How does a small protein grip a patch where acids, bases and aromatic rings sit side by side? Burying a charge strips it of water, so it needs a partner in return, while a ring needs a surface that fits. That is the problem on this stretch of helices and loops in L-2-amino-thiazoline-4-carboxylic acid hydrolase from Bacillota. All structures and binding effects here are computed, not measured.

The target: MINNNKKDQGEHIEGLRSAIEHRATWFALMVEEAKKKGLDTEFARNAVFRCGSFHGNHKLPDTDNLKEFADAFLTDDVKKIFEMETEVTEDHLEVTFHYCPLVEAWKKLGIPEEDIDIYCDIAMEGDRGIVSTYDQFEFELGDTIAKGCDACKLHIRKK

The starting nanobody: EVQLVESGGGLVQAGESLRLSCAASGSTSGIDRTGWYRQPPGKQREGVAAIRSSGSTWYAESVKGRFAISKANAKNTVYLQMNSLRPEDTAVYYCKVNQGRSYYWGQGTQVTVSS

Predicted starting complex, target first:
Amino acid sequence: MINNNKKDQGEHIEGLRSAIEHRATWFALMVEEAKKKGLDTEFARNAVFRCGSFHGNHKLPDTDNLKEFADAFLTDDVKKIFEMETEVTEDHLEVTFHYCPLVEAWKKLGIPEEDIDIYCDIAMEGDRGIVSTYDQFEFELGDTIAKGCDACKLHIRKK
Amino acid sequence: EVQLVESGGGLVQAGESLRLSCAASGSTSGIDRTGWYRQPPGKQREGVAAIRSSGSTWYAESVKGRFAISKANAKNTVYLQMNSLRPEDTAVYYCKVNQGRSYYWGQGTQVTVSS
């Protein structure tokens, strides 16, 4: 059972959460329409991967320093949106998310829980795309809210 | 598919300069990052410099202040200006691009720096 309970973060953050929910709704409905035409989800994985790679390469510094990467990757707004806790060392960035607006949108839309897990993994293609352009870093997905865990855990490690 | 052609390598004396070029052709839209790598004799390939689509750059510590990476978008070409060359810069220099899930390498160009 998926539990996704948010803390009130004020009007600014709720506005950003609403925009993310809208994007997540578009994603889910596009996948549903593609399924009616006989497509699997591979097109969506490729699109989300490229989306992340594109935006990352336009926003983030080219660096081999994981602390520098983390400071640019995890803005104050992003931390509030997802209710993040972060821990960064020289060789490991761990991000814990306690709330996910994408999962919230999919629950509101009535997406079955097994499909929410799939959609969550596809959404992580964005971060995989970002990290793929860094020679020194690798991405690992741990627990997720979509799998019924209490929080999501992401890892970015120096190779 | 992207094809990469490196040029500009050669033999130079220590303290001199070279400019390497990496010309990309084919399906070049969506190239995210272009990097220069080198393989010194008997060693593993190592990163030298890189440039992202944003213009953000990275340099290995051993080349900071001596090498400069730049790009000419109209020509789909990335350059590596190598100044104050040293014998330890001797290597085969390779160009690599990232494009979504794909990456491509050039064939390499030899740079030899003599005393």

Numbering is sequential along each chain, not by an antibody scheme. Every trial mutates the template, the best nanobody so far, and is compared with it.

Problem: Is the R33→K/R101→H variant predicted to bind the target worse?

Solution: Yes, worse, and it has no reliable pose. In the template, CDR1's R33 forms salt bridges with target D62 and D135, while CDR3's R101 pairs with target E125. Lysine lacks arginine's broad, forked tip, and histidine is shorter and mostly uncharged, so either could be responsible.

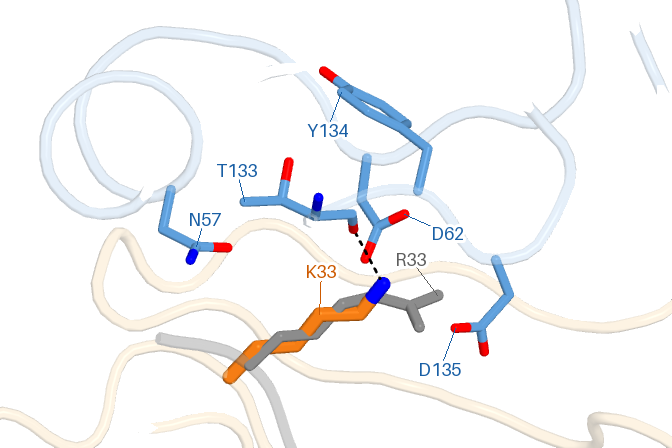
R33→K near target D62 and D135, with the old side chain gray, the new one orange and target residues blue. These views use one predicted model apiece and draw its polar contacts as dashes; the text goes by what most predictions agree on, which may be fewer bonds.

Problem: Is D32→Y/W58→Y likely to hurt the interaction?

Solution: Yes, the prediction is far worse, with no dependable pose. CDR1's D32 hydrogen-bonds to target S53. CDR2's W58 lies against the target's D62–D64 loop and hydrogen-bonds to D64, a combination tyrosine's smaller ring may not reproduce.

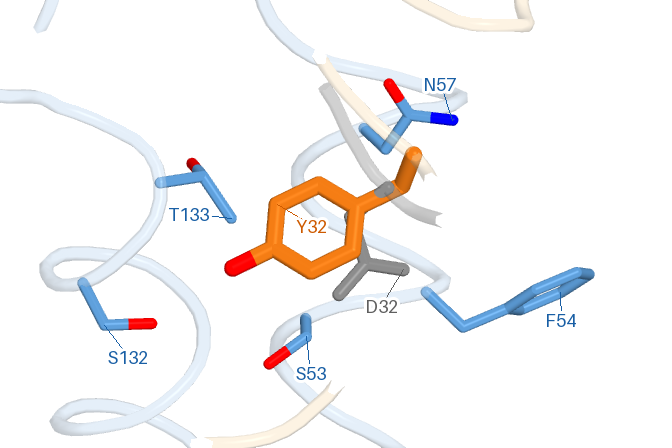
D32→Y beside target S53, F54 and N57.

Problem: Before D32→Y/Y103→I goes on an order sheet, is it predicted to hurt binding?

Solution: No, it is predicted to help greatly, and becomes the template. Y32 gives up the bond to target S53 and rests against target F54, N57 and H58, while binder S53 also settles against H58. CDR3 position 103 makes no lasting contact either way. Replacing a charge with a ring beside aromatic neighbours plausibly explains the gain, which casts suspicion on W58→Y in the previous trial.

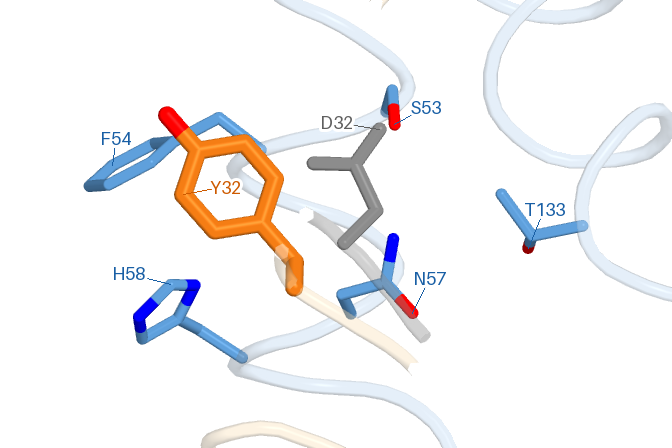
D32→Y with target F54, N57 and H58.

Problem: Would you expect S29→F/T57→I to loosen the binder's hold?

Solution: No, the modelled hold tightens, and both mutations join the template. CDR1's F29 now grazes target R50, and CDR2's I57 only brushes target D62, as threonine did. Binder R52 gains a hydrogen bond to the target's G56 backbone, but packing is lost at target H58 and T133. These shifts don't clearly explain the gain.

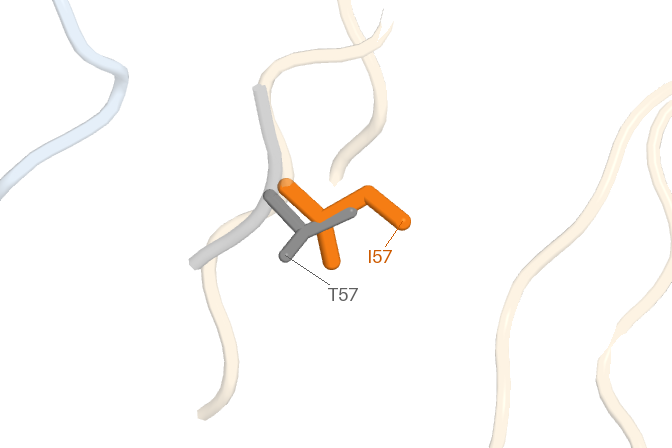
T57→I, with no target residue close enough to draw.

Problem: How does R52→Q/R101→N stack up against the template on predicted binding?

Solution: Far behind, without a credible pose. CDR2's R52 pairs with target D62, packs against Y134 and hydrogen-bonds to G56, N57 and T133. Binder R101 meets target N46 and F49 as well as E125. Shorter, neutral amides can replace neither salt bridge.

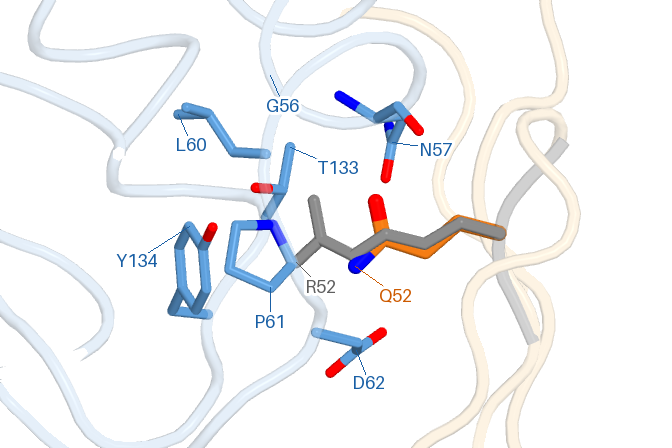
R52→Q laid onto the template's pose, near target N57, D62 and T133.

Problem: Is the Y32→D/K96→R variant expected to bind worse?

Solution: Yes, far worse. D32 recovers its bond to target S53 but leaves target F54, while CDR3's R96 keeps lysine's salt bridge to target D135. Binder R33, R52 and W58 also shed contacts. Losing the ring is the likelier cause, though arginine's bulk may contribute.

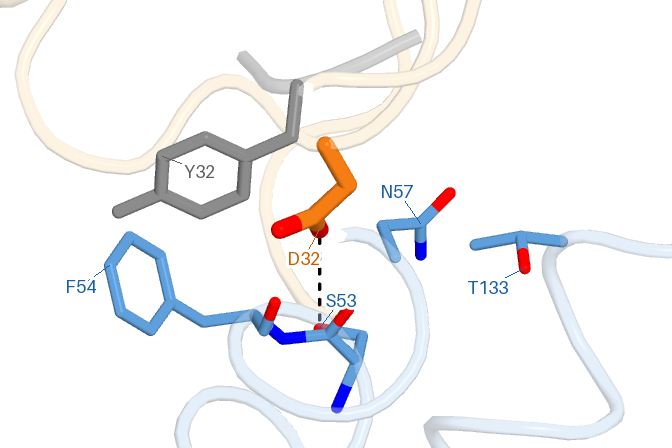
Y32→D beside target S53, F54 and N57.

Problem: Is S56→V/G100→F likely to harm the interaction?

Solution: Yes, predicted binding falls sharply and the pose is uncertain. CDR2's S56 hydrogen-bonds to the target's D62 backbone, which valine's side chain cannot do. CDR3's G100 skims target F49 and R50, where a ring may not fit.

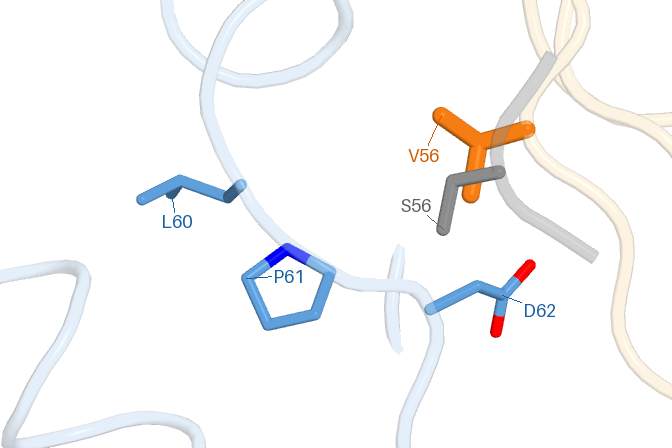
S56→V near target L60, P61 and D62.

Problem: Before anyone orders R52→Y/S54→G, does the model say binding suffers?

Solution: Yes, badly, and no convincing pose emerges. Tyrosine cannot supply R52's charge to target D62. Glycine removes the CDR2 serine side chain at a position that touches target H58 and bonds to the N57 backbone.

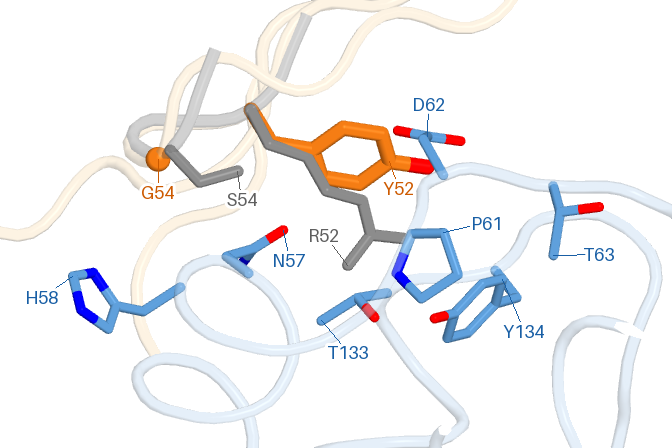
R52→Y/S54→G laid onto the template's pose, near target N57, H58 and D62.

Problem: Would you expect I57→P/Q99→R to weaken the hold?

Solution: Yes, the computed hold is much looser. P57 still brushes target D62, and CDR3 position 99 stays out of steady contact. Binder W58 loses its packing on target D64, so proline may distort the neighbouring backbone, though that small change explains little.

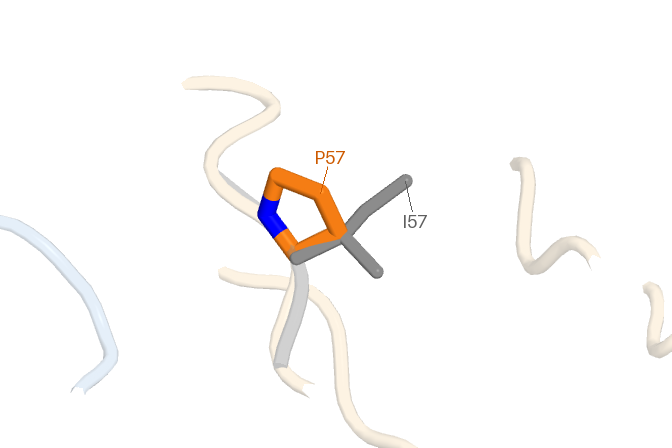
I57→P, with no target residue within drawing range.

Problem: Where does F29→L/S54→T stand against the template on predicted binding?

Solution: Behind it. L29 loses the light touch on target R50, and T54 keeps target H58 but drops the bond to the N57 backbone. Target N57 gains bonds to the binder's backbone at 31, 33 and 53, yet loses Y32's packing and R52's hydrogen bond. Y32 also leaves target F54, so the new bonds apparently don't repay the losses.

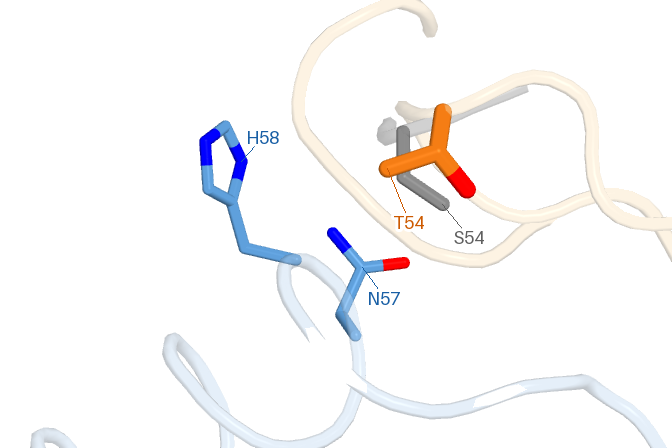
S54→T beside target N57 and H58.

Problem: Is the Y32→L/R101→T variant predicted to bind worse?

Solution: Yes, much worse, with no trustworthy pose. Leucine is hydrophobic but offers target F54 no flat ring, and threonine has neither R101's reach nor its charge for target E125.

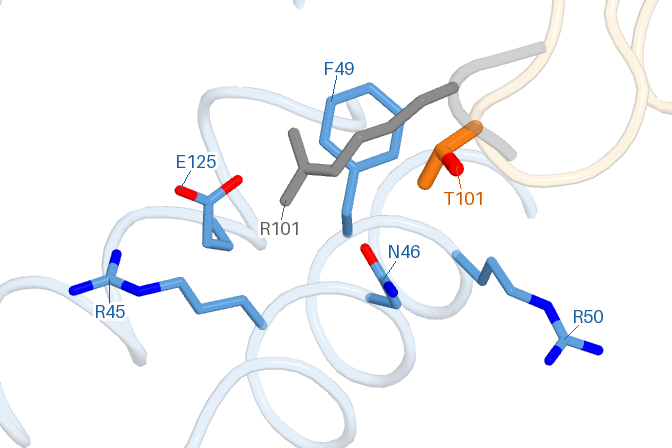
R101→T laid onto the template's pose, near target N46, F49 and E125.

Problem: Is Y32→F/R33→H likely to hurt the interaction?

Solution: Yes, heavily in the prediction, and the pose is unresolved. Phenylalanine keeps the ring, while histidine is poorly equipped to bridge target D62 and D135. That points to position 33, without clearing the loss of tyrosine's hydroxyl.

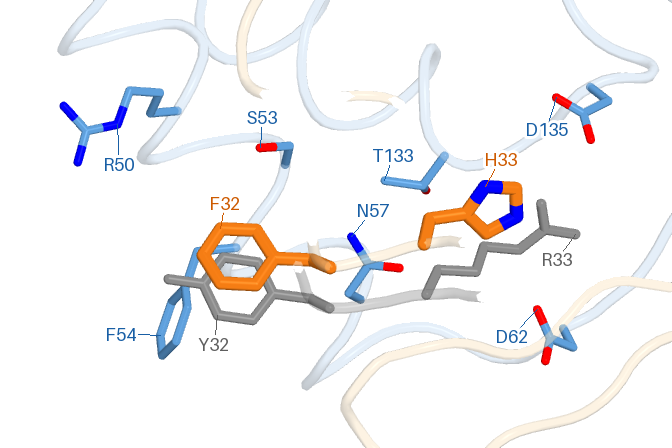
Y32→F/R33→H with target F54, N57, D62 and D135.

Problem: Before R52→W/G100→Y is ordered, is it expected to hurt binding?

Solution: Yes, severely, leaving no reliable pose. Tryptophan is large but uncharged, a poor substitute for R52 beside target D62. Tyrosine may also crowd target F49 and R50, or restrict a loop that glycine keeps flexible.

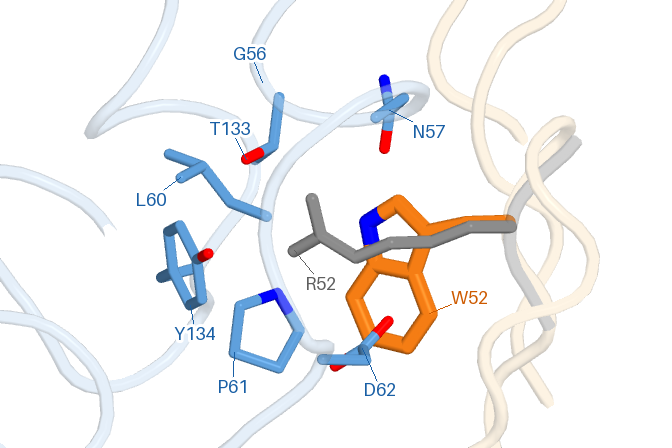
R52→W laid onto the template's pose, near target N57, D62 and Y134.

Problem: Would you expect S53→N/S54→L to loosen the hold?

Solution: Yes, the modelled hold loosens greatly. Binder N53 loses serine's faint contacts with target N57 and H58. L54 still packs against H58 but, like threonine, loses the bond to the N57 backbone. This CDR2 turn seems to suit small hydroxyl-bearing serines.

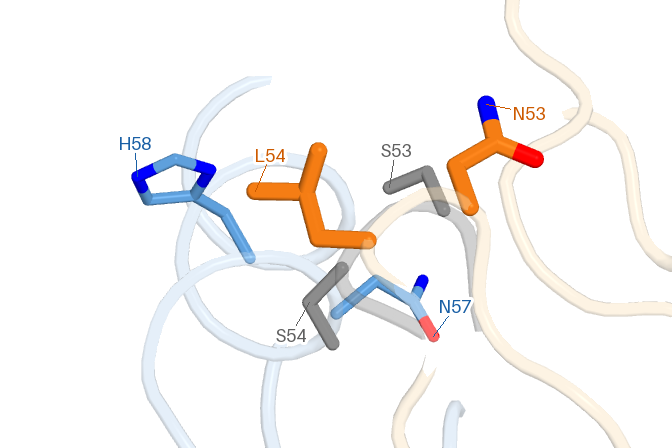
S53→N/S54→L beside target N57 and H58.

Problem: How does R52→Y/I57→F compare with the template on predicted binding?

Solution: It trails far behind, with no dependable pose. Tyrosine again removes the charge facing target D62, this time with binder S54 intact. Phenylalanine's effect at the interface's edge cannot be separated out.

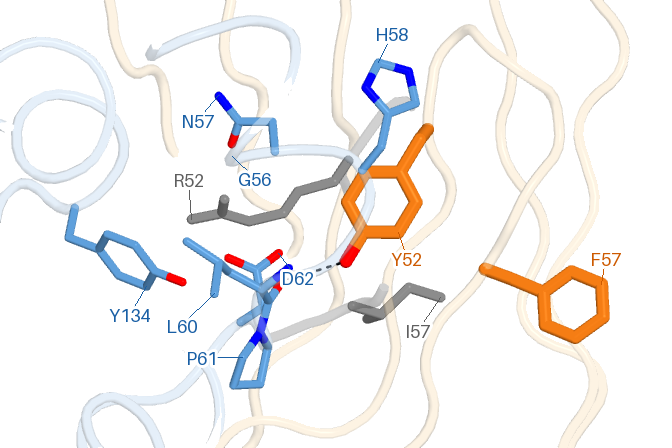
R52→Y/I57→F near target N57, D62 and Y134.

Problem: Is the A50→I/R52→Q variant expected to bind worse?

Solution: Yes, far worse, and its placement is uncertain. Glutamine can hydrogen-bond but cannot balance target D62's charge. Isoleucine adds bulk where CDR2's A50 just reaches that same aspartate.

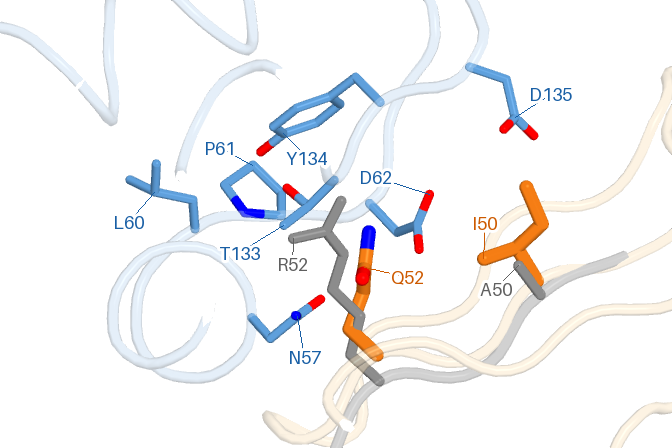
A50→I/R52→Q laid onto the template's pose, near target D62, T133 and Y134.

Problem: Is Y32→H/R52→K likely to damage the interaction?

Solution: Yes, predicted binding drops steeply, without a convincing pose. Lysine keeps the charge but lacks arginine's spread of hydrogen-bond donors, so charge alone may not suffice. Histidine also offers target F54 a smaller, more polar ring.

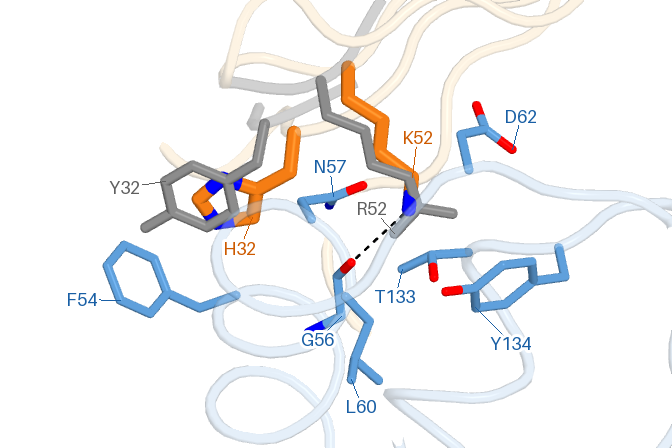
Y32→H/R52→K with target F54, N57, D62 and T133.

Problem: Before Y32→D/A50→S goes on an order sheet, is binding predicted to suffer?

Solution: Yes, greatly, and no credible pose is found. Serine is a modest change beside target D62, while aspartate again removes the ring from target F54 and N57, making it the likelier cause.

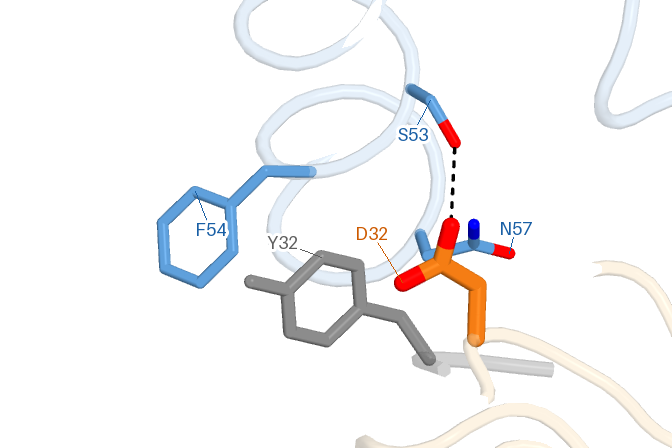
Y32→D near target S53, F54 and N57.

The best design is the template from trial 4, carrying S29→F/D32→Y/T57→I/Y103→I. It is predicted to bind far better than the start, with moderate confidence in its modelled interface.

Its sequence: EVQLVESGGGLVQAGESLRLSCAASGSTFGIYRTGWYRQPPGKQREGVAAIRSSGSIWYAESVKGRFAISKANAKNTVYLQMNSLRPEDTAVYYCKVNQGRSIYWGQGTQVTVSS

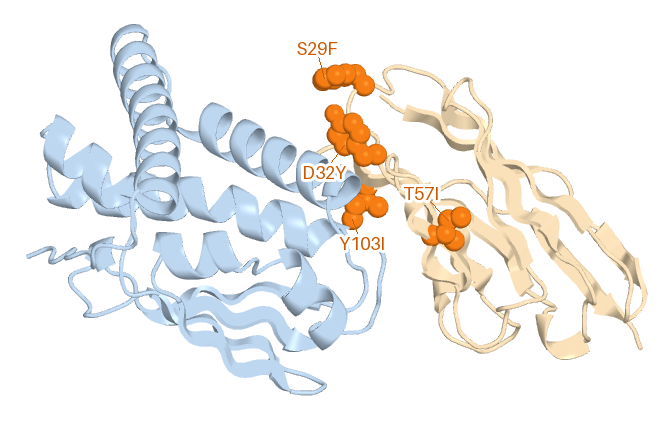
The final complex, target pale blue and binder pale orange, with mutated side chains as orange spheres.

So what does this target want? Mutations came in pairs, so each position's role is an inference. The predictions favor positive partners for the target's acids: binder R33 for D62 and D135, R52 for D62 and the polar groups around it, K96 for D135, and R101 for E125. They favor tyrosine at binder position 32, against target F54 and N57, and tryptophan at 58, along the target's D62–D64 loop. Serines at 54 and 56 bond to the target's backbone, and framework Y37, never varied, bonds to target D135.

The predictions argue against swapping those arginines, even for lysine, and against returning an acid to position 32. Larger side chains at 53, 54 and 56, proline at 57 and rings at 100 also appear only in variants predicted to bind worse.